Reading a minibinder interface on a Mesorhizobium DNA ligase family protein

The surface covered by the binder runs across helices, short strands and loops of an ATP-dependent DNA ligase family domain-containing protein from Mesorhizobium. Much of it is hydrophobic, with acidic and other polar side chains scattered among the nonpolar ones. All structures and binding effects described here are computed, and none has been measured.

The target sequence is: MAERLAFIPPMTPKLAAMPPLGDGWIHEVKLDGYRAQVVINGPNDIQVFTKSGADWSPNFAGIVEAARGLEVENAIIDGEAVIVNAAGLPDFNAMQRMVRKDPYAAVLGAFDIMHLNGHDLRDIGCKARREMLFSIIKPNSRIQFSEALPGDAKSIFYLVEQAGLEGVVSKRIDSRYHGGPSSNWVKAKCWKRRPRPQR

The starting design, a helical minibinder of 80 residues, is: MTKEEFVEEFLKKYKETREEFKKNMKKLAELISKYDDDDFFDDDGDDSSSEILSKIFSLLLRLYKYYGAYIFFFVIIYFR

Co-folded model of the target and the binder:
Amino acid sequence: MAERLAFIPPMTPKLAAMPPLGDGWIHEVKLDGYRAQVVINGPNDIQVFTKSGADWSPNFAGIVEAARGLEVENAIIDGEAVIVNAAGLPDFNAMQRMVRKDPYAAVLGAFDIMHLNGHDLRDIGCKARREMLFSIIKPNSRIQFSEALPGDAKSIFYLVEQAGLEGVVSKRIDSRYHGGPSSNWVKAKCWKRRPRPQR
Amino acid sequence: MTKEEFVEEFLKKYKETREEFKKNMKKLAELISKYDDDDFFDDDGDDSSSEILSKIFSLLLRLYKYYGAYIFFFVIIYFR
């Protein structure tokens, strides 16, 4: 019988002034919410952990419900729990206010998968992990795929800044997943938008 | 079954779904780029610009069923 999956220390990006250039990188919106890790050990054993490993499953009951709908035996999914405002932008103030009041308010912007159906995927390249994650995502779910933005790094960063978003996270497309800081994930915060603490 | 065999078989099984999604995202990016490159702000819009907008909205509706609010990130980022 396979051992029960547990929280994995998350990979964290290193800060840079600008997104890295070149074809070896993908670029995603830096979502402004709480880092969340969904650990699925079966339909009745689903937990959602914060960045530090605290079990916040009751605060994210909507994400737990969405995870129960995934057709997987077991999995570990990495993402950012966010609330979007009427303009469609992540709203961190709403997230802080509502996380204790409405456990169905947040959606998970899922961007990585570290385990699937008994297999540890951390030594598989970022592109393949993301393609596998995309393949299990259901339409109209609180678990949504955080797709890479089209275009070059400079144009993406400019447009993200003009949209009033927090920034960009860039990931080396063939990189492996390892807990802790990695130069294979780079965050660039939009200068005109002040940084907010991340949990 | 080895992890490598699992990954290869899994990705092969869902290859068409992923390629269709990638094709649609690439098409969306191309339509957005054409919309920006029409010198839209220097000249009056024409039927070509209206056709491009119509194609963008049709593609967004098709994609919305799968991605919810994240489709609107693309609209905000590229049409702001």

The binder's first helix lies along the target's L116, I124, M132, F134 and S135. The end of its second helix meets the target's P139, N140 and F145, and its third helix covers the target's L31, L89, P90, L149 and L159. Each design below is built on the current lead, the best design so far, and compared with it.

The first design, F6R+Y64I, is predicted to weaken binding. In the starting design, the binder's F6 rests against the target's L116, N117, H119 and M132, while its Y64 has no consistent partner. The edited binder cannot be placed with confidence, so there are no new contacts to read. A charge may sit poorly where the ring was, but the two edits cannot be separated.

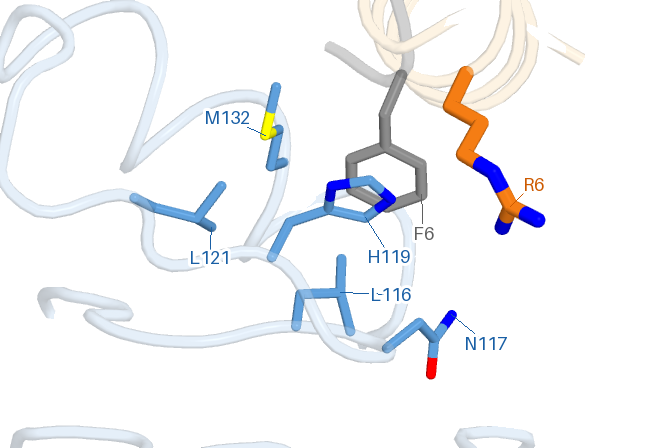
F6R near the target's L116, N117, H119 and M132, with the old side chain gray, the new one orange and target residues blue. In every panel, a dashed line is a polar contact in that particular model; the text follows the consensus of the predictions, so the two can differ.

F21R is predicted to strengthen binding. In the first helix, phenylalanine touches only the target's F134. Arginine keeps that contact, adds F145, and forms salt bridges with the target's E131 and E147. Its long stem and charged tip plausibly suit a site where aromatic rings lie beside acids. Other contacts also rearrange, with the binder's M25 reaching the target's E147. This design becomes the current lead.

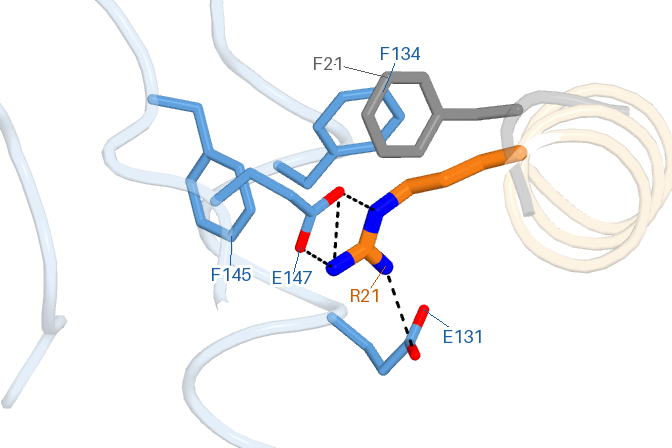
F21R with the target's E131, F134, F145 and E147.

With F10Y+R21Q, predicted binding stays about the same. The binder's Y10 keeps the packing of F10 against the target's L116, M132 and I136, and makes a backbone hydrogen bond with S135. Its Q21 loses the salt bridges and only grazes the target's E147. The binder also shifts, bringing its Y14 and R18 onto the target's F134, which may compensate. The arginine's salt bridges thus seem dispensable in this pose, but the lead is unchanged.

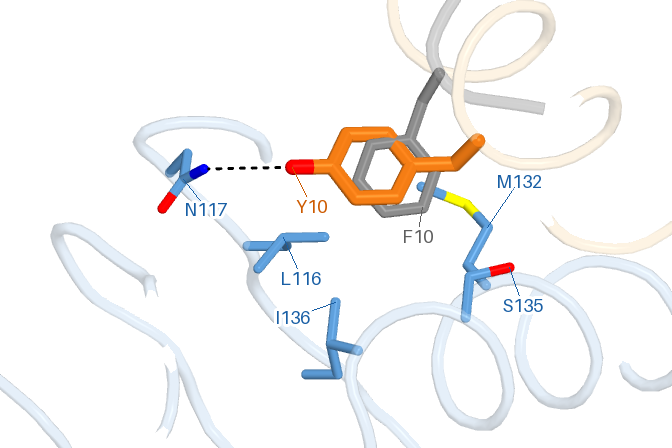
F10Y with the target's L116, M132, S135 and I136.

A69N+F74W likewise makes little difference to predicted binding. In the third helix, position 69 only brushes the target's Q144 with either side chain. F74 has no stable contact in the current lead, whereas W74, in a shifted pose, reaches the target's L31, V82, V84, L89 and P90. The binder's Y67 meanwhile leaves the target's F145. New hydrophobic contacts need not bring a net gain when the whole binder moves, and neither edit is kept.

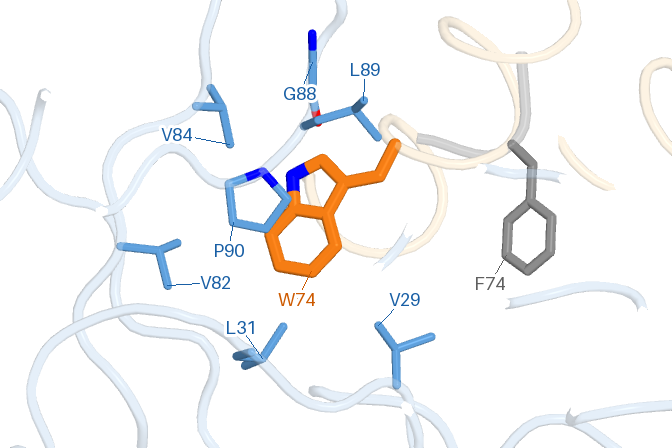
F74W, with the old binder laid onto the new pose, near the target's L31, V82, V84, L89 and P90.

Y70F+F73I is predicted to strengthen binding. In the current lead, Y70 lies against the target's E147 and L149, and F73 against L165. F70 instead settles among the target's L31, V82, V107, L108, G109 and Q144, while I73 meets V29 and P90. The binder's F74 takes over the contact with E147. Losing the hydroxyl may let the ring enter this largely nonpolar pocket, and the smaller isoleucine may make room, though neither edit is tested alone. Both join F21R in the current lead.

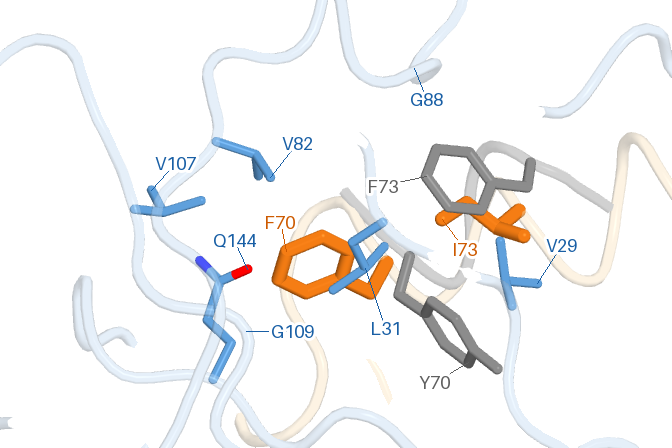
Y70F+F73I with the target's V29, L31, V82, V107 and Q144.

Predicted binding weakens with I32V. Neither side chain at this first-helix position holds a lasting contact with the target, so direct packing does not explain the result. The binder's R21 loses the target's F145 and its F74 loses E147, which hints at an indirect effect on how the helices sit. Isoleucine stays.

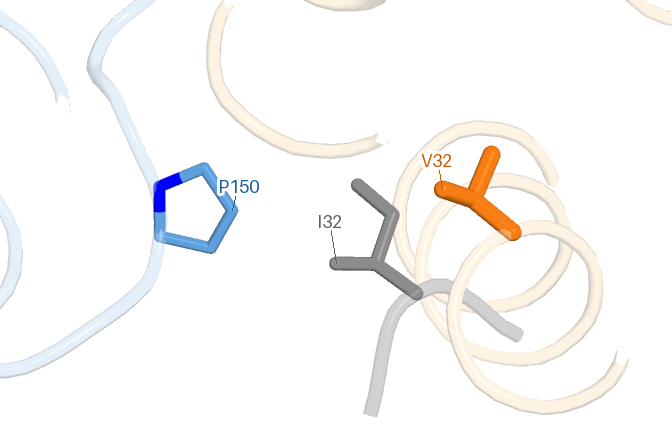
I32V near the target's P150.

F6L+R21A is predicted to weaken binding greatly. The binder's L6 still touches the target's L116, H119 and M132, but misses N117. Its A21 gives up the target's F145 and the salt bridge to E147, and scarcely reaches F134. The binder's R18 picks up F134 and E147, apparently without making up the loss. Two sites have shrunk at once, so the cost cannot be assigned to either.

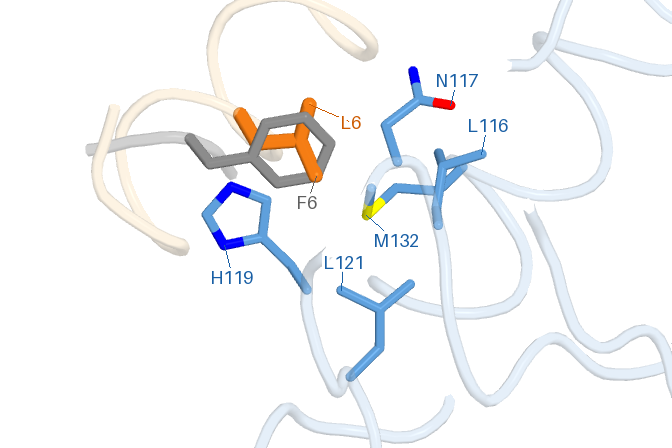
F6L with the target's L116, N117, H119 and M132.

Y14N+Y66Q leaves predicted binding essentially level. In the first helix, N14 loses the contact that tyrosine makes with the target's S135. In the second, Q66 keeps the target's F134 but loses P139 and a backbone hydrogen bond with F145. New salt bridges from the binder's R21 and K22 to the target's E131 may offset these losses. The tyrosines appear replaceable as a pair, but remain in the lead.

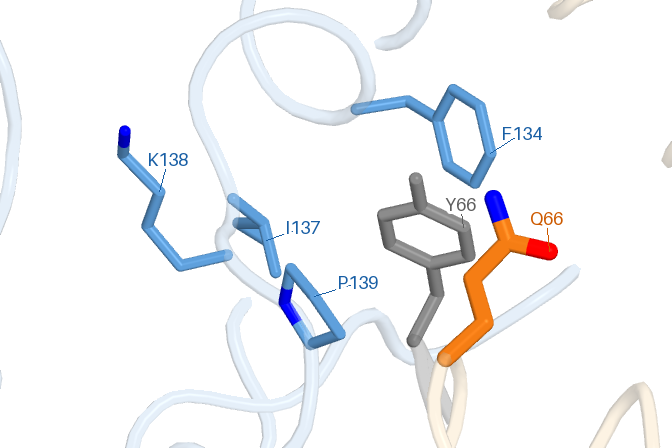
Y66Q with the target's F134, I137, K138 and P139.

On its own, F10Y is predicted to weaken binding. Both rings touch the target's L116, M132, S135 and I136, so the contacts offer no explanation. One possibility is that a hydroxyl is costly to bury among these mostly nonpolar residues. The earlier neutral result with this edit involved a different lead, an accompanying edit and a shifted pose, any of which could mask that cost.

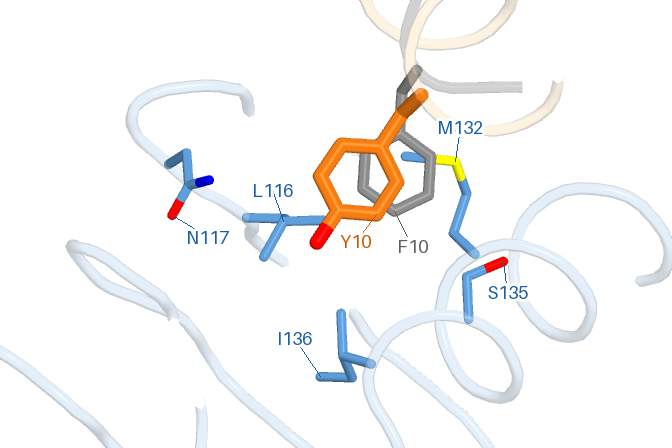
F10Y beside the target's L116, N117, M132, S135 and I136.

A large predicted weakening follows from F6I. Where phenylalanine spans the target's L116, N117, H119 and M132, isoleucine reaches only H119. This single edit shows that being hydrophobic is not enough here. Together with the arginine and leucine designs, it suggests that the site needs the reach and flat face of the ring.

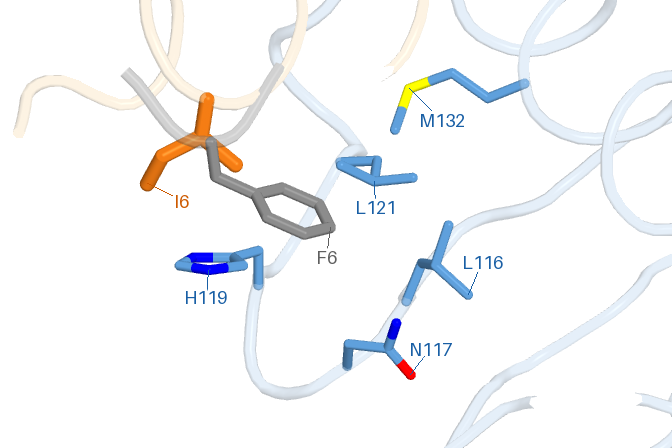
F6I with the target's L116, N117, H119 and M132.

L11V is also predicted to weaken binding. The binder's leucine leans on the target's E131 and M132, while valine makes no persistent contact. The shorter side chain probably cannot bridge the gap, and its branching next to the backbone is also less favorable in a helix.

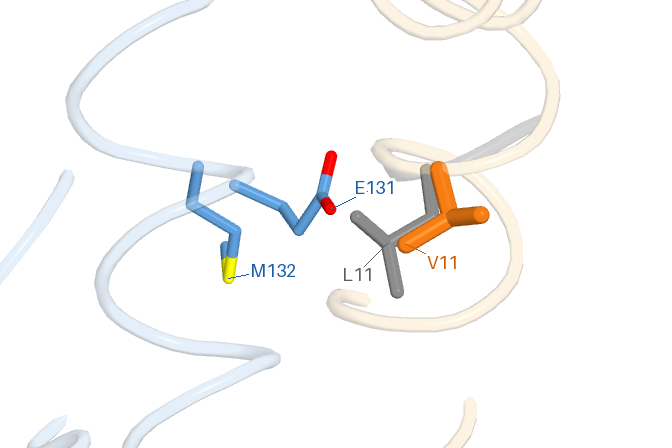
L11V with the target's E131 and M132.

For M1R+F10E, the prediction is weaker binding. At the binder's N-terminus, methionine and arginine alike only skim the target's H119. Its E10 retains the target's M132 but loses L116, S135 and I136. Replacing a ring with a charge in this nonpolar patch is the likelier cause, although the pair does not isolate it.

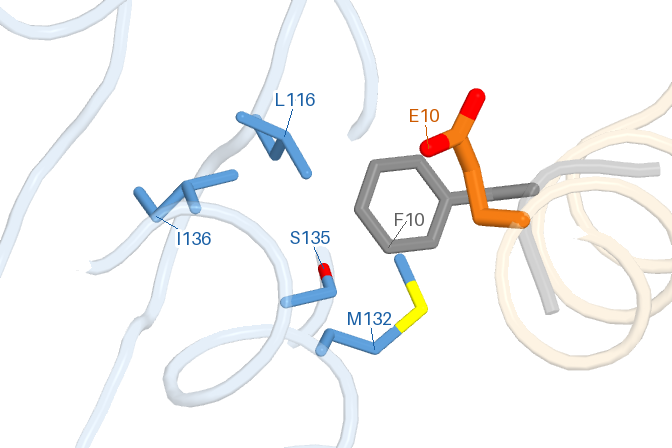
F10E with the target's L116, M132, S135 and I136.

K3L+R18L is predicted to strengthen binding. Near the start of the first helix, K3 touches the target's I124, hydrogen bonds to the backbone of D120 and forms a salt bridge with D123; L3 keeps only I124. Further along, L18 still lies against the target's E131, without the arginine's salt bridge. The binder's Y78 gains the target's L149, but the contacts hardly account for the improvement. Exposed salt bridges often contribute little because water competes for the charges, and leucine may supply enough packing without them. Both edits enter the current lead.

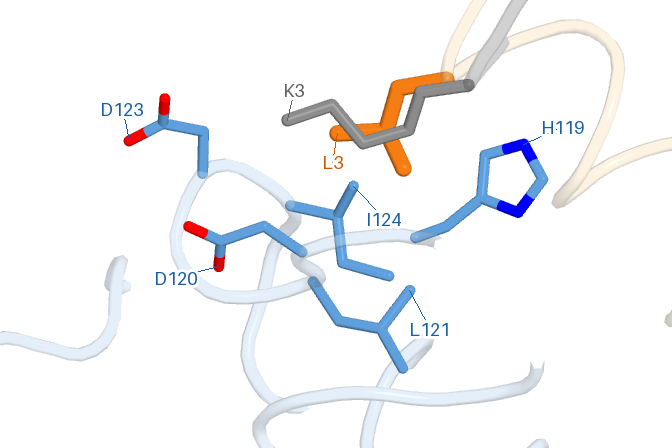
K3L with the target's H119, D120, D123 and I124.

M25F+F74Y is predicted to weaken binding sharply. In the first helix, F25 keeps methionine's contact with the target's E147 and adds P150. In the third, Y74 keeps the target's E147 and L149 and adds a hydrogen bond to the backbone of E147. These gains do not explain the outcome. Two enlarged side chains meeting the same target loop may crowd each other, but that is conjecture.

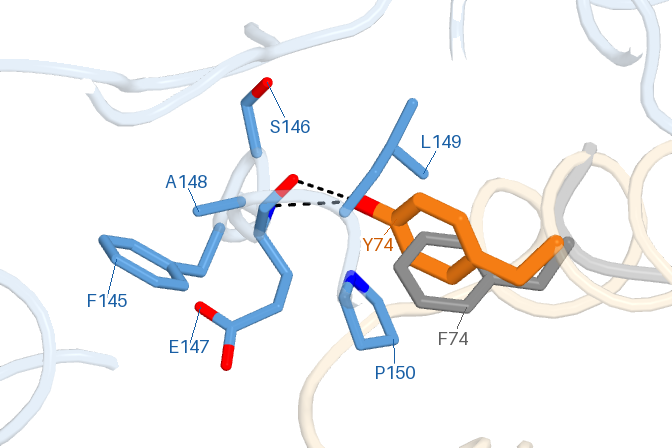
F74Y with the target's E147, A148, L149 and P150.

F10I weakens predicted binding. The binder's isoleucine holds on to the target's M132 alone, giving up L116, S135 and I136. Set beside the tyrosine and glutamate designs, this suggests that position 10 needs both the size of a ring and a nonpolar edge.

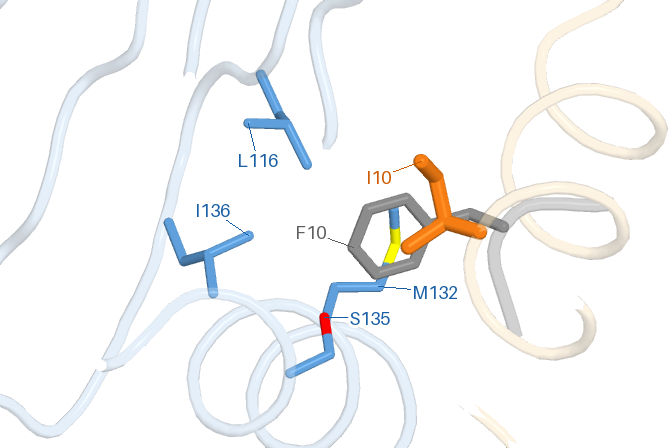
F10I with the target's L116, M132, S135 and I136.

The best design overall carries K3L+R18L+F21R+Y70F+F73I. It is predicted to bind far more strongly than the starting design, and its interface is modelled with confidence.

Its sequence is: MTLEEFVEEFLKKYKETLEERKKNMKKLAELISKYDDDDFFDDDGDDSSSEILSKIFSLLLRLYKYYGAFIFIFVIIYFR

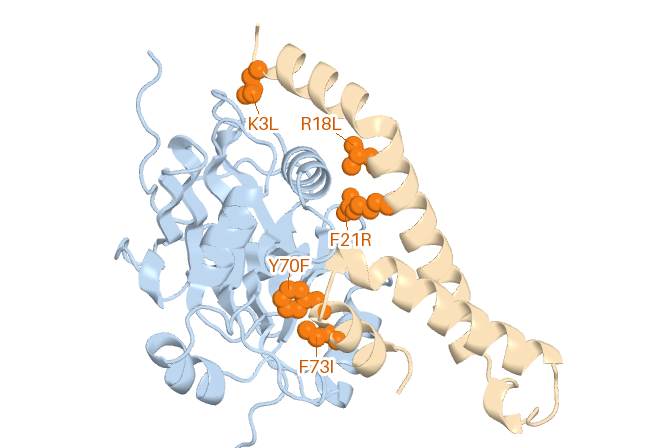
The final complex, with the target pale blue, the binder pale orange and side chains that differ from the start shown as orange spheres.

Against this target, the predictions favor two hydrophobic anchors. The first helix supplies one through F6 and F10, on the patch around the target's L116 and M132, and phenylalanine is preferred to every replacement tried at either position. The third helix supplies the other, with F70 in the pocket around the target's L31, V82 and V107 and I73 beside it, a combination supported only as a pair. The binder's I76, I77 and Y78 extend that surface over the target's L89, L149 and L159, though they are never varied.

Between the anchors, the predictions favor arginine over phenylalanine at binder position 21, where the target's F134 and F145 adjoin E147. They also favor leucines together at binder positions 3 and 18, so a nearby acid does not always call for a positive partner. The changes they advise against are smaller or more polar side chains at binder positions 6 and 10, valine at 11 or 32, and enlarging 25 and 74 together.